User: The target is an Hpt domain-containing protein from Oscillospiraceae: MTTREFYESIGASYDSVLVRFGSEKMITKFAKRFADDTTFQDMCKALEEKNAKEAFRMAHTLKGICSNLGFDELYKASYDLTEDLRDGELSGYEQDYEKVCEKYKIVYDSVTKIDN

The starting design is an 80-residue minibinder: SPEETLGRLRFVRFLLPMLKKFGFTKEDDLKGLQGLVESTIRAIANAPDGKSATALYAIRELKKELKKVEAAIEAAKAAQ

The predicted pose of the binder on its target:
């Protein structure tokens, strides 16, 4: 699939991202490298280990990556999870965590299908 | 517009930490970022409000980012 088709498949605005990057080549490079980024896995590990500070740090980082790459739905989910974790509490986050996992899988599975 | 200009600056400021995070440390990748920063500076300077206080501030800050990218390119060359 094309980079434009990828953004459409994840419910995002390719044209908004193109304005920021100025180049489809740059968008494609950054988007495809997201599949190799471990931030999501590091967040999940921190939650398993009940390390609230690390989980917040990783969720906040994931939110920033999604904002800049224009992964709008994963950004919104990551935003909500980041706010759940901000005060160091490990209660009340599970529904938003499941949403992040759902949206991450959609992005990960689709981004590996971008041509070039 | 001032919002668009500041948005361009914020995006570029986030890119170099993202490059480190994503492992874009090879010379070719850093040269791609260099080109993006340079074209961003030109786009701001050539806009109708390109001499506004906001545009001049953003260009000055983008030139600082450009120096960081140039330094990263030199470090990548030295590591080869």
């Amino acid at each position: 699939m094309t980079t434009r088709e990828f953004y459409e498949s994840i419910g995002a605005s390719y044209d908004s991202v193109l304005v920021r990057f100025g180049s489809e080549k740059m968008i494609t490079k950054f988007a495809k490298r997201f599949a190799d980024d471990t931030t999501f896995q590091d967040m999940c590990k921190a939650l398993e280990e009940k390390n609230a500070k690390e989980a917040f740090r990783m969720a906040h980082t994931l939110k920033g990556i999604c904002s800049n790459l224009g992964f709008d739905e994963l950004y919104k989910a990551s935003y909500d999870l980041t706010e759940d974790l901000r005060d160091g509490e490990l209660s009340g986050y599970e529904q938003d965590y499941e949403k992040v996992c759902e949206k991450y899988k959609i992005v990960y599975d689709s981004v590996t299908k971008i041509d070039n | 517009s001032p919002e668009e200009t500041l948005g361009r600056l914020r995006f570029v400021r986030f890119l170099l930490p993202m490059l480190k995070k994503f492992g874009f440390t090879k010379e070719d990748d850093l040269k791609g970022l260099q080109g993006l920063v340079e074209s961003t500076i030109r786009a701001i300077a050539n806009a109708p409000d390109g001499k506004s206080a906001t545009a001049l501030y953003a260009i000055r800050e983008l030139k600082k980012e450009l120096k960081k990218v140039e330094a990263a390119i030199e470090a990548a060359k030295a590591a080869q």

How does it sit on the target?

Model: All structures and binding effects here are computed rather than measured, so they may be mistaken. The binder's first helix lays Phe11, Phe14, Leu15, Met18, Leu19 and Phe22 across a helical target surface that includes Phe21, Phe30, Phe34, Asn68 and Leu69. In the following loop, binder Phe24 rests against target Lys29, Phe30 and Arg33. From the binder's second helix, Asp29 forms a salt bridge with target Lys29, and Leu36 touches target Phe21.

User: What would you expect the binder substitutions p.Phe14Glu/p.Leu15Ser to do to binding?

Model: Probably weaken it. Binder Phe14 lies against target Gly64 and Asn68, and Leu15 against target Phe30, whereas the variant cannot be placed reliably. Polar side chains plausibly give up hydrophobic burial, though neither substitution can be blamed individually.

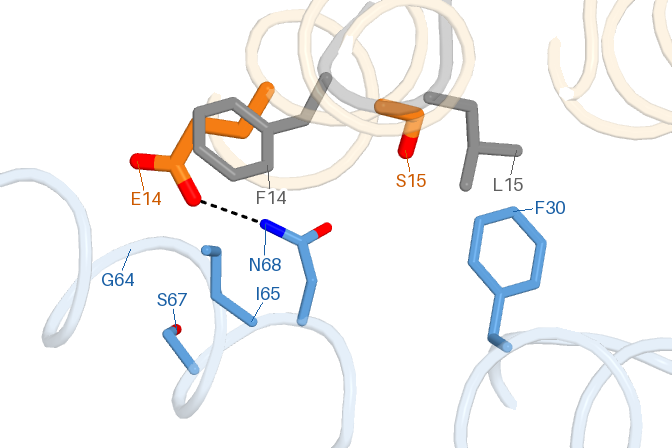
Binder p.Phe14Glu/p.Leu15Ser, with old side chains gray, new ones orange, and target residues including Phe30, Gly64 and Asn68 blue. These views use one predicted model apiece and draw its polar contacts as dashes; the text counts only contacts that most of the models share.

User: p.Phe24Tyr: keep or toss?

Model: Toss; predicted binding worsens. Binder Phe24 fits against target Lys29, Phe30 and Arg33, perhaps leaving little room for an added hydroxyl. That is an inference, since the variant has no dependable binding pose.

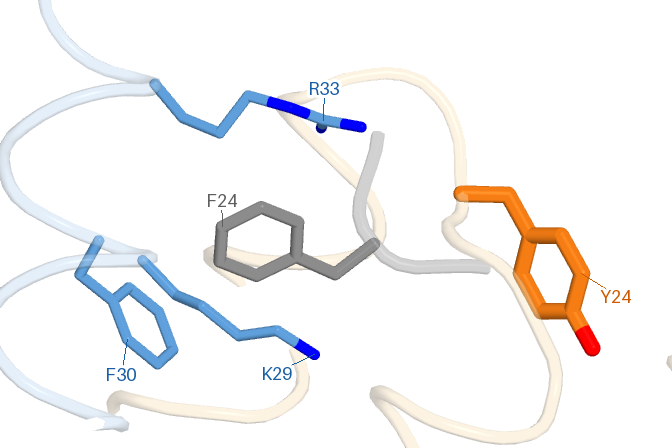
p.Phe24Tyr laid onto the earlier pose, beside target Lys29, Phe30 and Arg33.

User: Is p.Phe14Leu/p.Phe24Gln worth pursuing?

Model: No, it is predicted to bind worse. It removes two aromatic rings, one from target Gly64 and Asn68, the other from the patch around target Phe30. Either loss could matter, and where the replacements sit is uncertain.

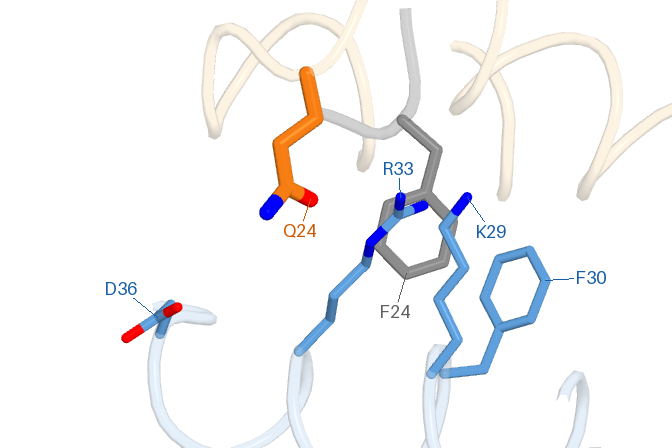
p.Phe24Gln with target Lys29, Phe30, Arg33 and Asp36.

User: Does p.Ser39His/p.Thr40Asn bind more tightly or more loosely than the running best?

Model: Much more tightly, by prediction, so it becomes the running best. Neither original residue, both on the second helix, holds a steady target contact. Now binder His39 hydrogen-bonds to the backbone of target Val19 and leans on target Gly22, while Asn40 bonds to the backbone of target Arg20. The longer polar side chains apparently reach backbone groups the shorter ones miss, though their contributions cannot be separated. Elsewhere, binder Arg8 gains a backbone hydrogen-bond partner in target Val19, and binder Asp28 gains salt bridges to target Lys25 and Lys29.

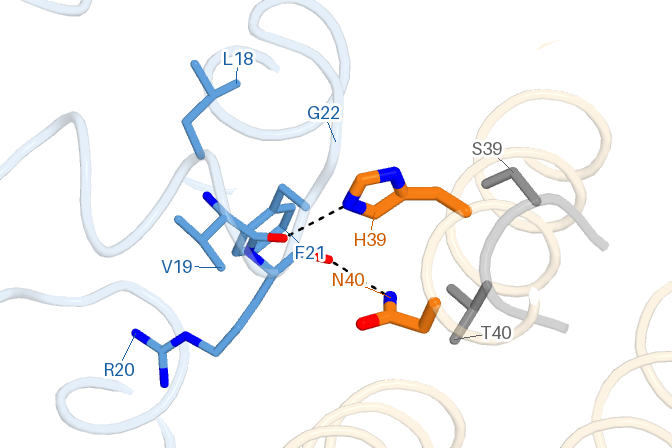
p.Ser39His/p.Thr40Asn with target Val19, Arg20 and Gly22.

User: Is p.Phe11Pro/p.Phe22Gln better, worse or the same?

Model: Far worse in the prediction, with no trustworthy placement. Binder Phe11 covers target Arg20, Phe21 and Asn68, while Phe22 fills a pocket lined by target Phe30, Arg33, Phe34, Asp37, Ile65 and Leu69. Proline may disrupt the first helix, and glutamine may be too polar for that pocket.

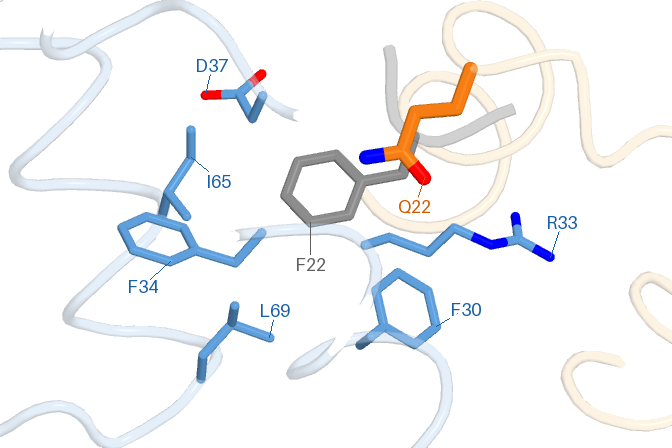
p.Phe22Gln laid onto the earlier pose, among target Phe30, Phe34, Ile65 and Leu69.

User: What would you expect from p.Phe22Ile?

Model: Much weaker predicted binding. Isoleucine still touches target Phe30, Arg33 and Asp37, but loses target Phe34, Ile65 and Leu69. The salt bridges from binder Lys21 to target Asp37 and binder Asp28 to target Lys25 also disappear. Hydrophobicity alone seems insufficient without the ring's reach.

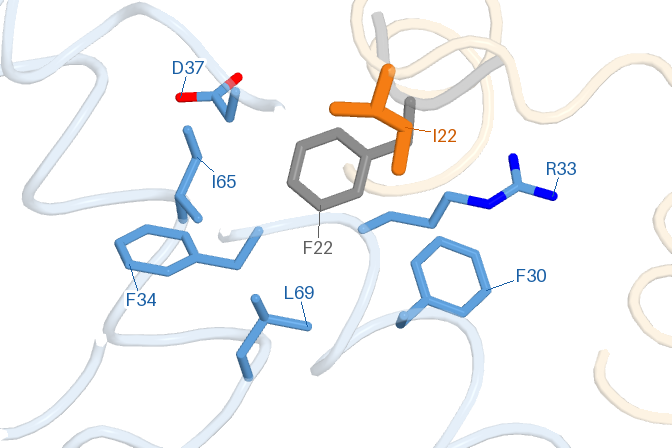
p.Phe22Ile with target Phe30, Arg33, Phe34 and Asp37.

User: Keep or toss p.Phe24Tyr/p.Leu36Tyr?

Model: Toss; computed binding worsens greatly, and no reliable pose emerges. Binder Tyr24 is already unfavorable alone in the starting design. Replacing binder Leu36 with a bulky ring may add crowding at target Phe21, but that effect is not isolated.

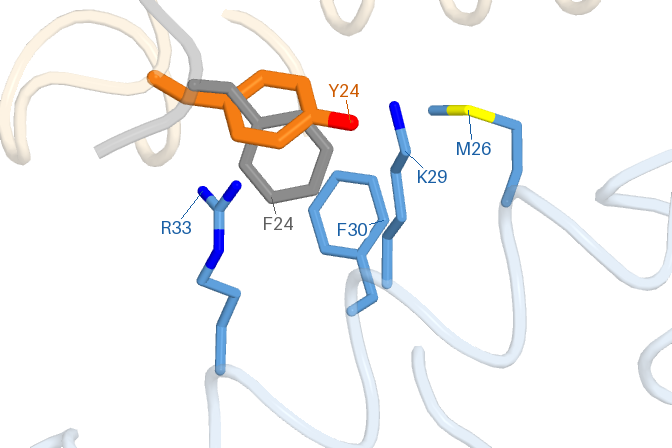
p.Phe24Tyr laid onto the earlier pose, near target Met26, Lys29, Phe30 and Arg33.

User: Is p.Gly32Phe worth pursuing?

Model: No, it is expected to bind far worse. Binder Gly32, on the second helix, only grazes target Met26. Phenylalanine presses against target Lys25, Met26 and Lys29, but binder Phe11 loses target Asn68, Leu15 loses target Phe21, and Asp28 loses target Lys25. The ring may wedge the surfaces apart.

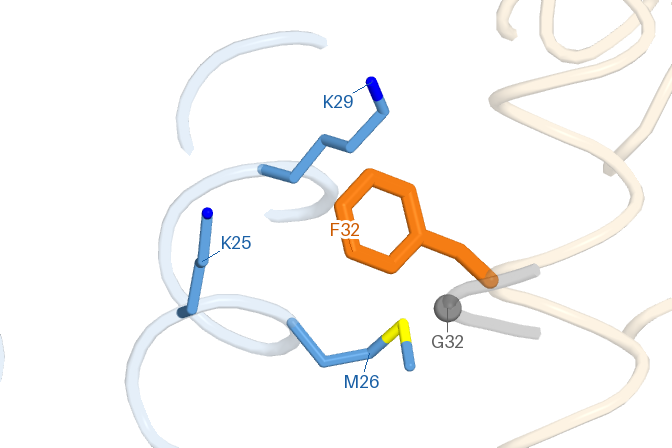
p.Gly32Phe with target Lys25, Met26 and Lys29.

User: Does p.Leu36Val bind more tightly or more loosely?

Model: More tightly, as modelled, and it joins the running best. Valine keeps leucine's contact with target Phe21 and adds target Met26, although binder Phe22 loses target Leu69. A more compact hydrophobic side chain may let the second helix settle better.

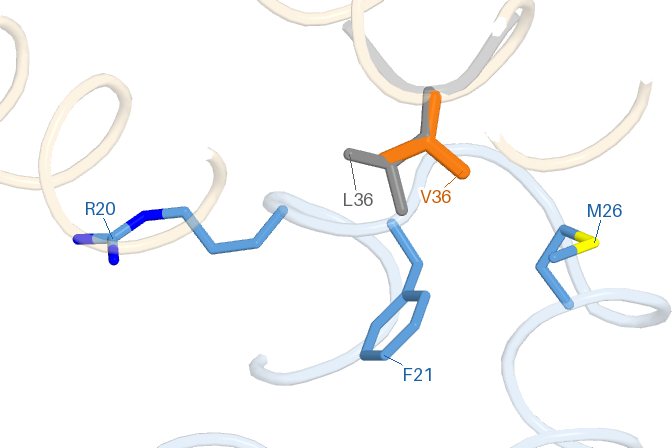
p.Leu36Val with target Arg20, Phe21 and Met26.

User: Is p.Leu15Met better, worse or the same?

Model: Worse, by prediction. Both side chains touch target Phe21 and Phe30, so the local contacts do not explain it. Elsewhere, binder Phe22 regains target Leu69, but binder Asp28 loses both salt bridges, which may contribute.

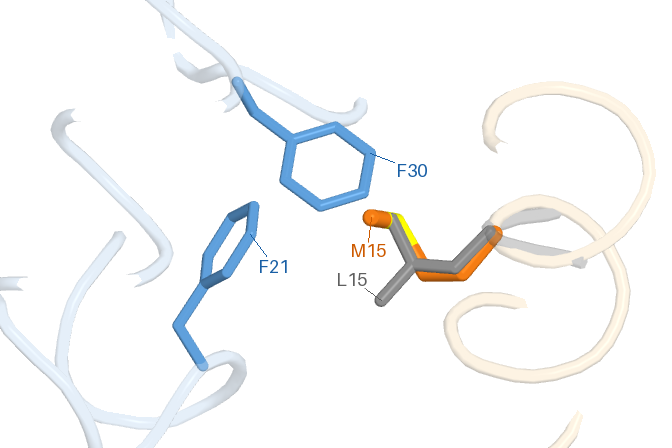
p.Leu15Met with target Phe21 and Phe30.

User: What should p.Val36Gln/p.His39Tyr do to binding?

Model: It is predicted to weaken it greatly. Binder Gln36 keeps valine's partners and adds a hydrogen bond to the backbone of target Phe21, while Tyr39 preserves the bond to target Val19. Despite this, binder Asp28 loses both salt bridges. Burying a polar amide may cost more than the new bond repays, but either substitution could be responsible.

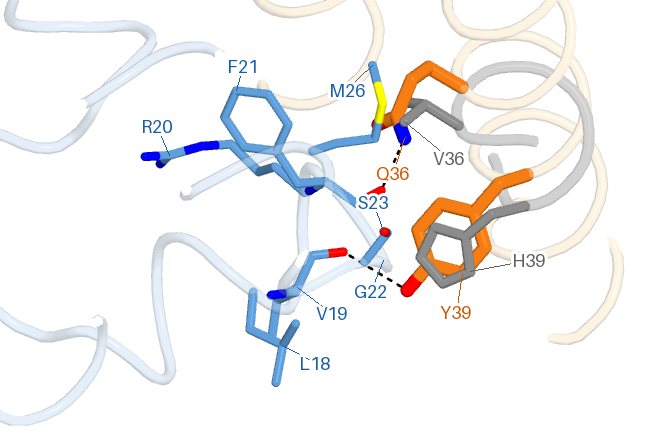
p.Val36Gln/p.His39Tyr with target Val19, Phe21, Gly22 and Met26.

User: p.Phe11Tyr: keep or toss?

Model: Toss; predicted binding falls sharply. Tyrosine keeps the contacts with target Arg20, Phe21 and Asn68, and even hydrogen-bonds to the backbone of Asn68. These contacts do not account for the drop, though stripping water from the hydroxyl is one possible cost.

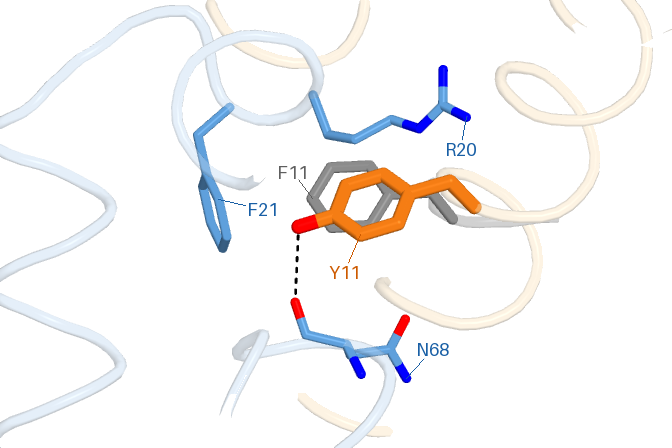
p.Phe11Tyr with target Arg20, Phe21 and Asn68.

User: Is p.Val36Gln worth pursuing alone?

Model: No, it is computed to bind far worse. Like valine, glutamine touches target Phe21 and Met26, but binder Leu15 loses target Phe21 and Phe30, and Asp28 loses target Lys25. A longer, polar side chain seems to suit this hydrophobic patch poorly and unsettle its neighbors.

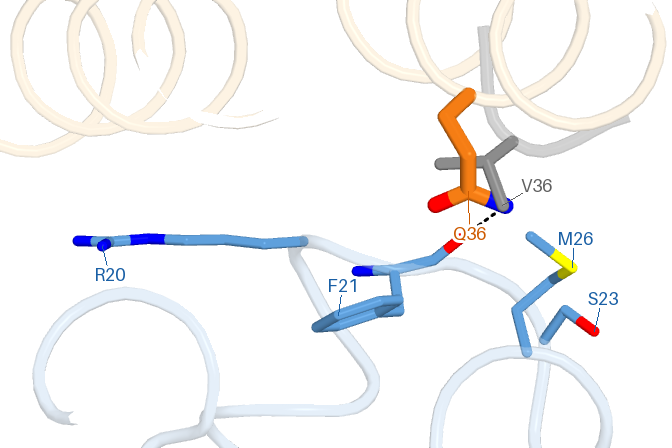
p.Val36Gln with target Phe21, Ser23 and Met26.

User: Does p.Leu19Ala bind more tightly or more loosely?

Model: More tightly, in the prediction, and it is carried into the running best. By this stage binder Leu19, on the first helix, has no persistent target contact, whereas alanine meets target Phe30. Binder Leu33 also reaches that ring, Phe24 gains target Met26, and the backbone of binder Phe11 bonds to target Asn68. Removing bulk may let the surrounding residues close in.

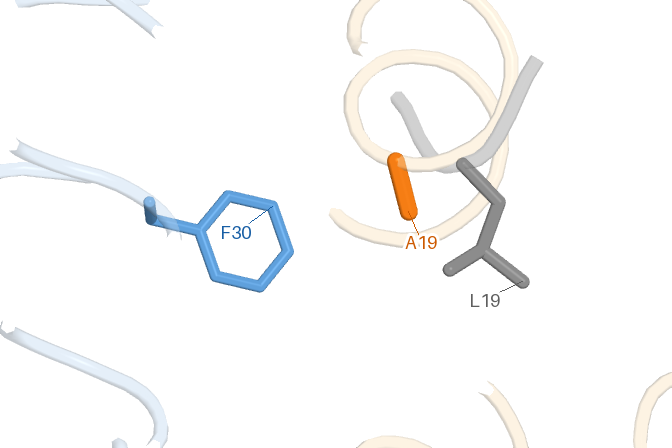
p.Leu19Ala with target Phe30.

User: Is p.Arg8Lys/p.Phe22Ile better, worse or the same?

Model: Worse, as modelled. On the first helix, binder Lys8 lacks arginine's hydrogen bond to target Val19, and Ile22 falls short of target Phe34 and Ile65. Given its earlier result alone, isoleucine is the likelier cause.

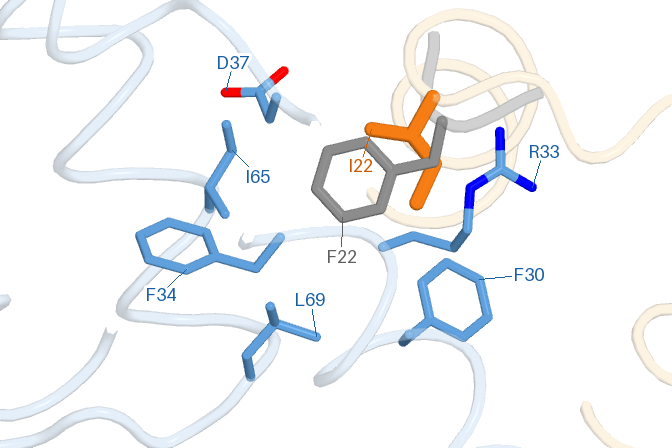
p.Phe22Ile with target Phe30, Arg33, Phe34 and Ile65.

User: What would you expect p.Arg8Ile to do, if anything?

Model: Probably nothing; predicted binding is about the same, so the running best stands. Isoleucine trades the hydrogen bond to target Val19 for contact with target Arg20, and binder His39 loses a contact with target Phe21. Arginine's bond appears replaceable.

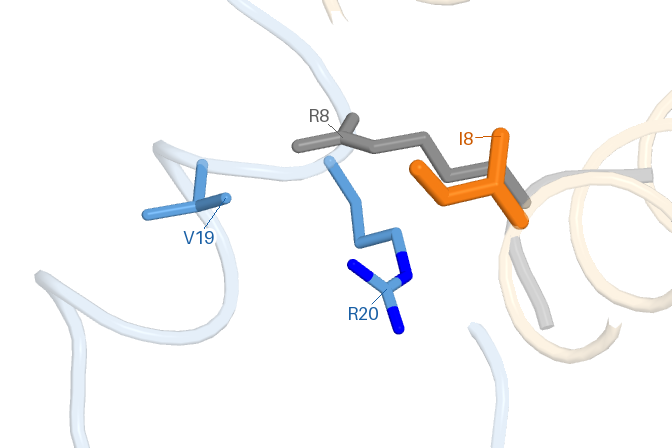
p.Arg8Ile with target Val19 and Arg20.

User: Keep or toss p.Leu15His/p.Phe24Glu?

Model: Toss; expected binding is far weaker. Binder His15 retains leucine's partners, target Phe21 and Phe30, but is more polar. Binder Glu24 forms salt bridges with target Lys29 and Arg33 while giving up target Met26 and Phe30, and binder Val36 loses target Phe21. Charge pairing may not repay lost hydrophobic burial, though the two substitutions are not separated.

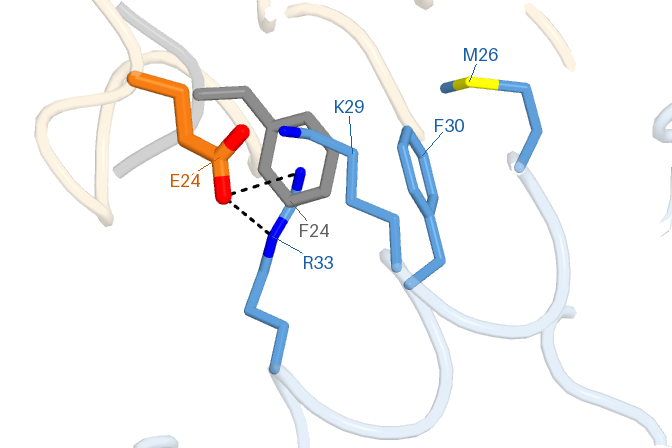
p.Phe24Glu with target Met26, Lys29, Phe30 and Arg33.

User: Is p.Arg8Trp worth pursuing?

Model: Not for binding, which is predicted to be about unchanged, so arginine stays. Tryptophan lies against target Val19 and Arg20 in place of the hydrogen bond, again suggesting a tolerant position.

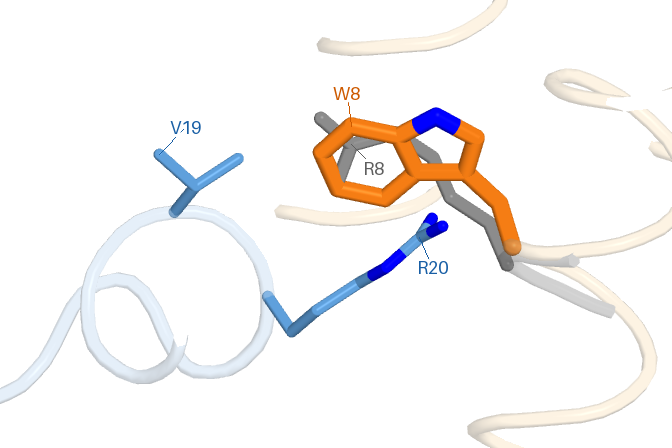
p.Arg8Trp with target Val19 and Arg20.

User: Does p.Arg8Ala/p.His39Met bind more tightly or more loosely?

Model: More loosely, by prediction. Both hydrogen bonds to the backbone of target Val19 vanish: binder Ala8 merely brushes target Arg20, and Met39 rests on target Arg20 and Phe21. Binder Asp28 also loses its salt bridges. The tolerance at binder position 8 points toward the loss of histidine, but neither substitution is tested alone.

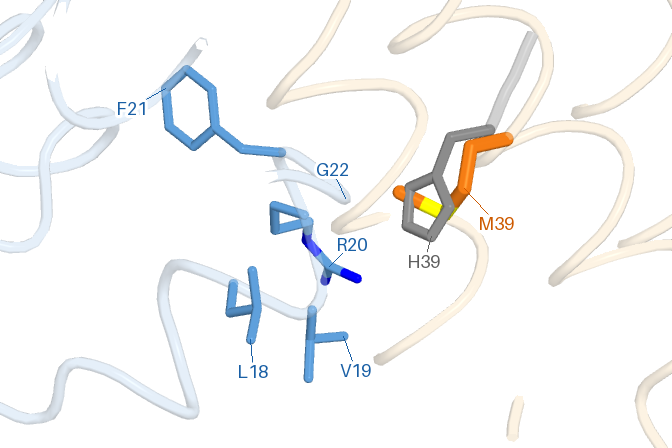
p.His39Met with target Val19, Arg20, Phe21 and Gly22.

User: Which design is best overall?

Model: The one carrying p.Leu19Ala/p.Leu36Val/p.Ser39His/p.Thr40Asn: SPEETLGRLRFVRFLLPMAKKFGFTKEDDLKGLQGVVEHNIRAIANAPDGKSATALYAIRELKKELKKVEAAIEAAKAAQ

It is predicted to bind far better than the starting design, with a confidently modelled interface.

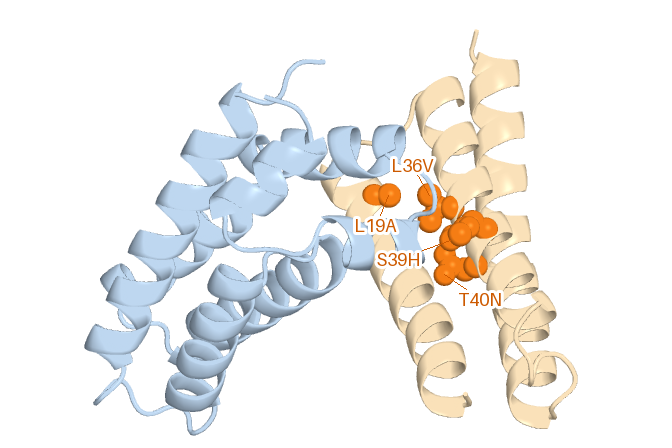
The whole final complex, with the target pale blue, the binder pale orange, and side chains that differ from the start as orange spheres.

User: What does this target want from a binder?

Model: The predictions favor a hydrophobic face over target Phe21, Phe30 and their neighbors. Binder positions 11, 22 and 24 each prefer phenylalanine to the alternatives tried singly. Binder Phe14, Leu15 and Met18 complete that face, with leucine preferred over methionine at 15. Nearby, small side chains are favored: binder Ala19, Gly32 and Val36.

Around that core, the predictions favor polar groups that reach the backbone of target Val19 and Arg20, as binder His39 and Asn40 do together. Binder Asp28 and Asp29 complement the basic patch of target Lys25, Lys29 and Arg33, and losing the Asp28 bridges often accompanies weaker predicted binding. Binder position 8 accepts varied chemistry.

In the binder, they disfavor an added hydroxyl at 11 or 24, a shorter side chain at 22, bulk at 32 and glutamine at 36. An extra hydrogen bond or salt bridge is no assurance of better predicted binding when it brings a polar group into the hydrophobic face.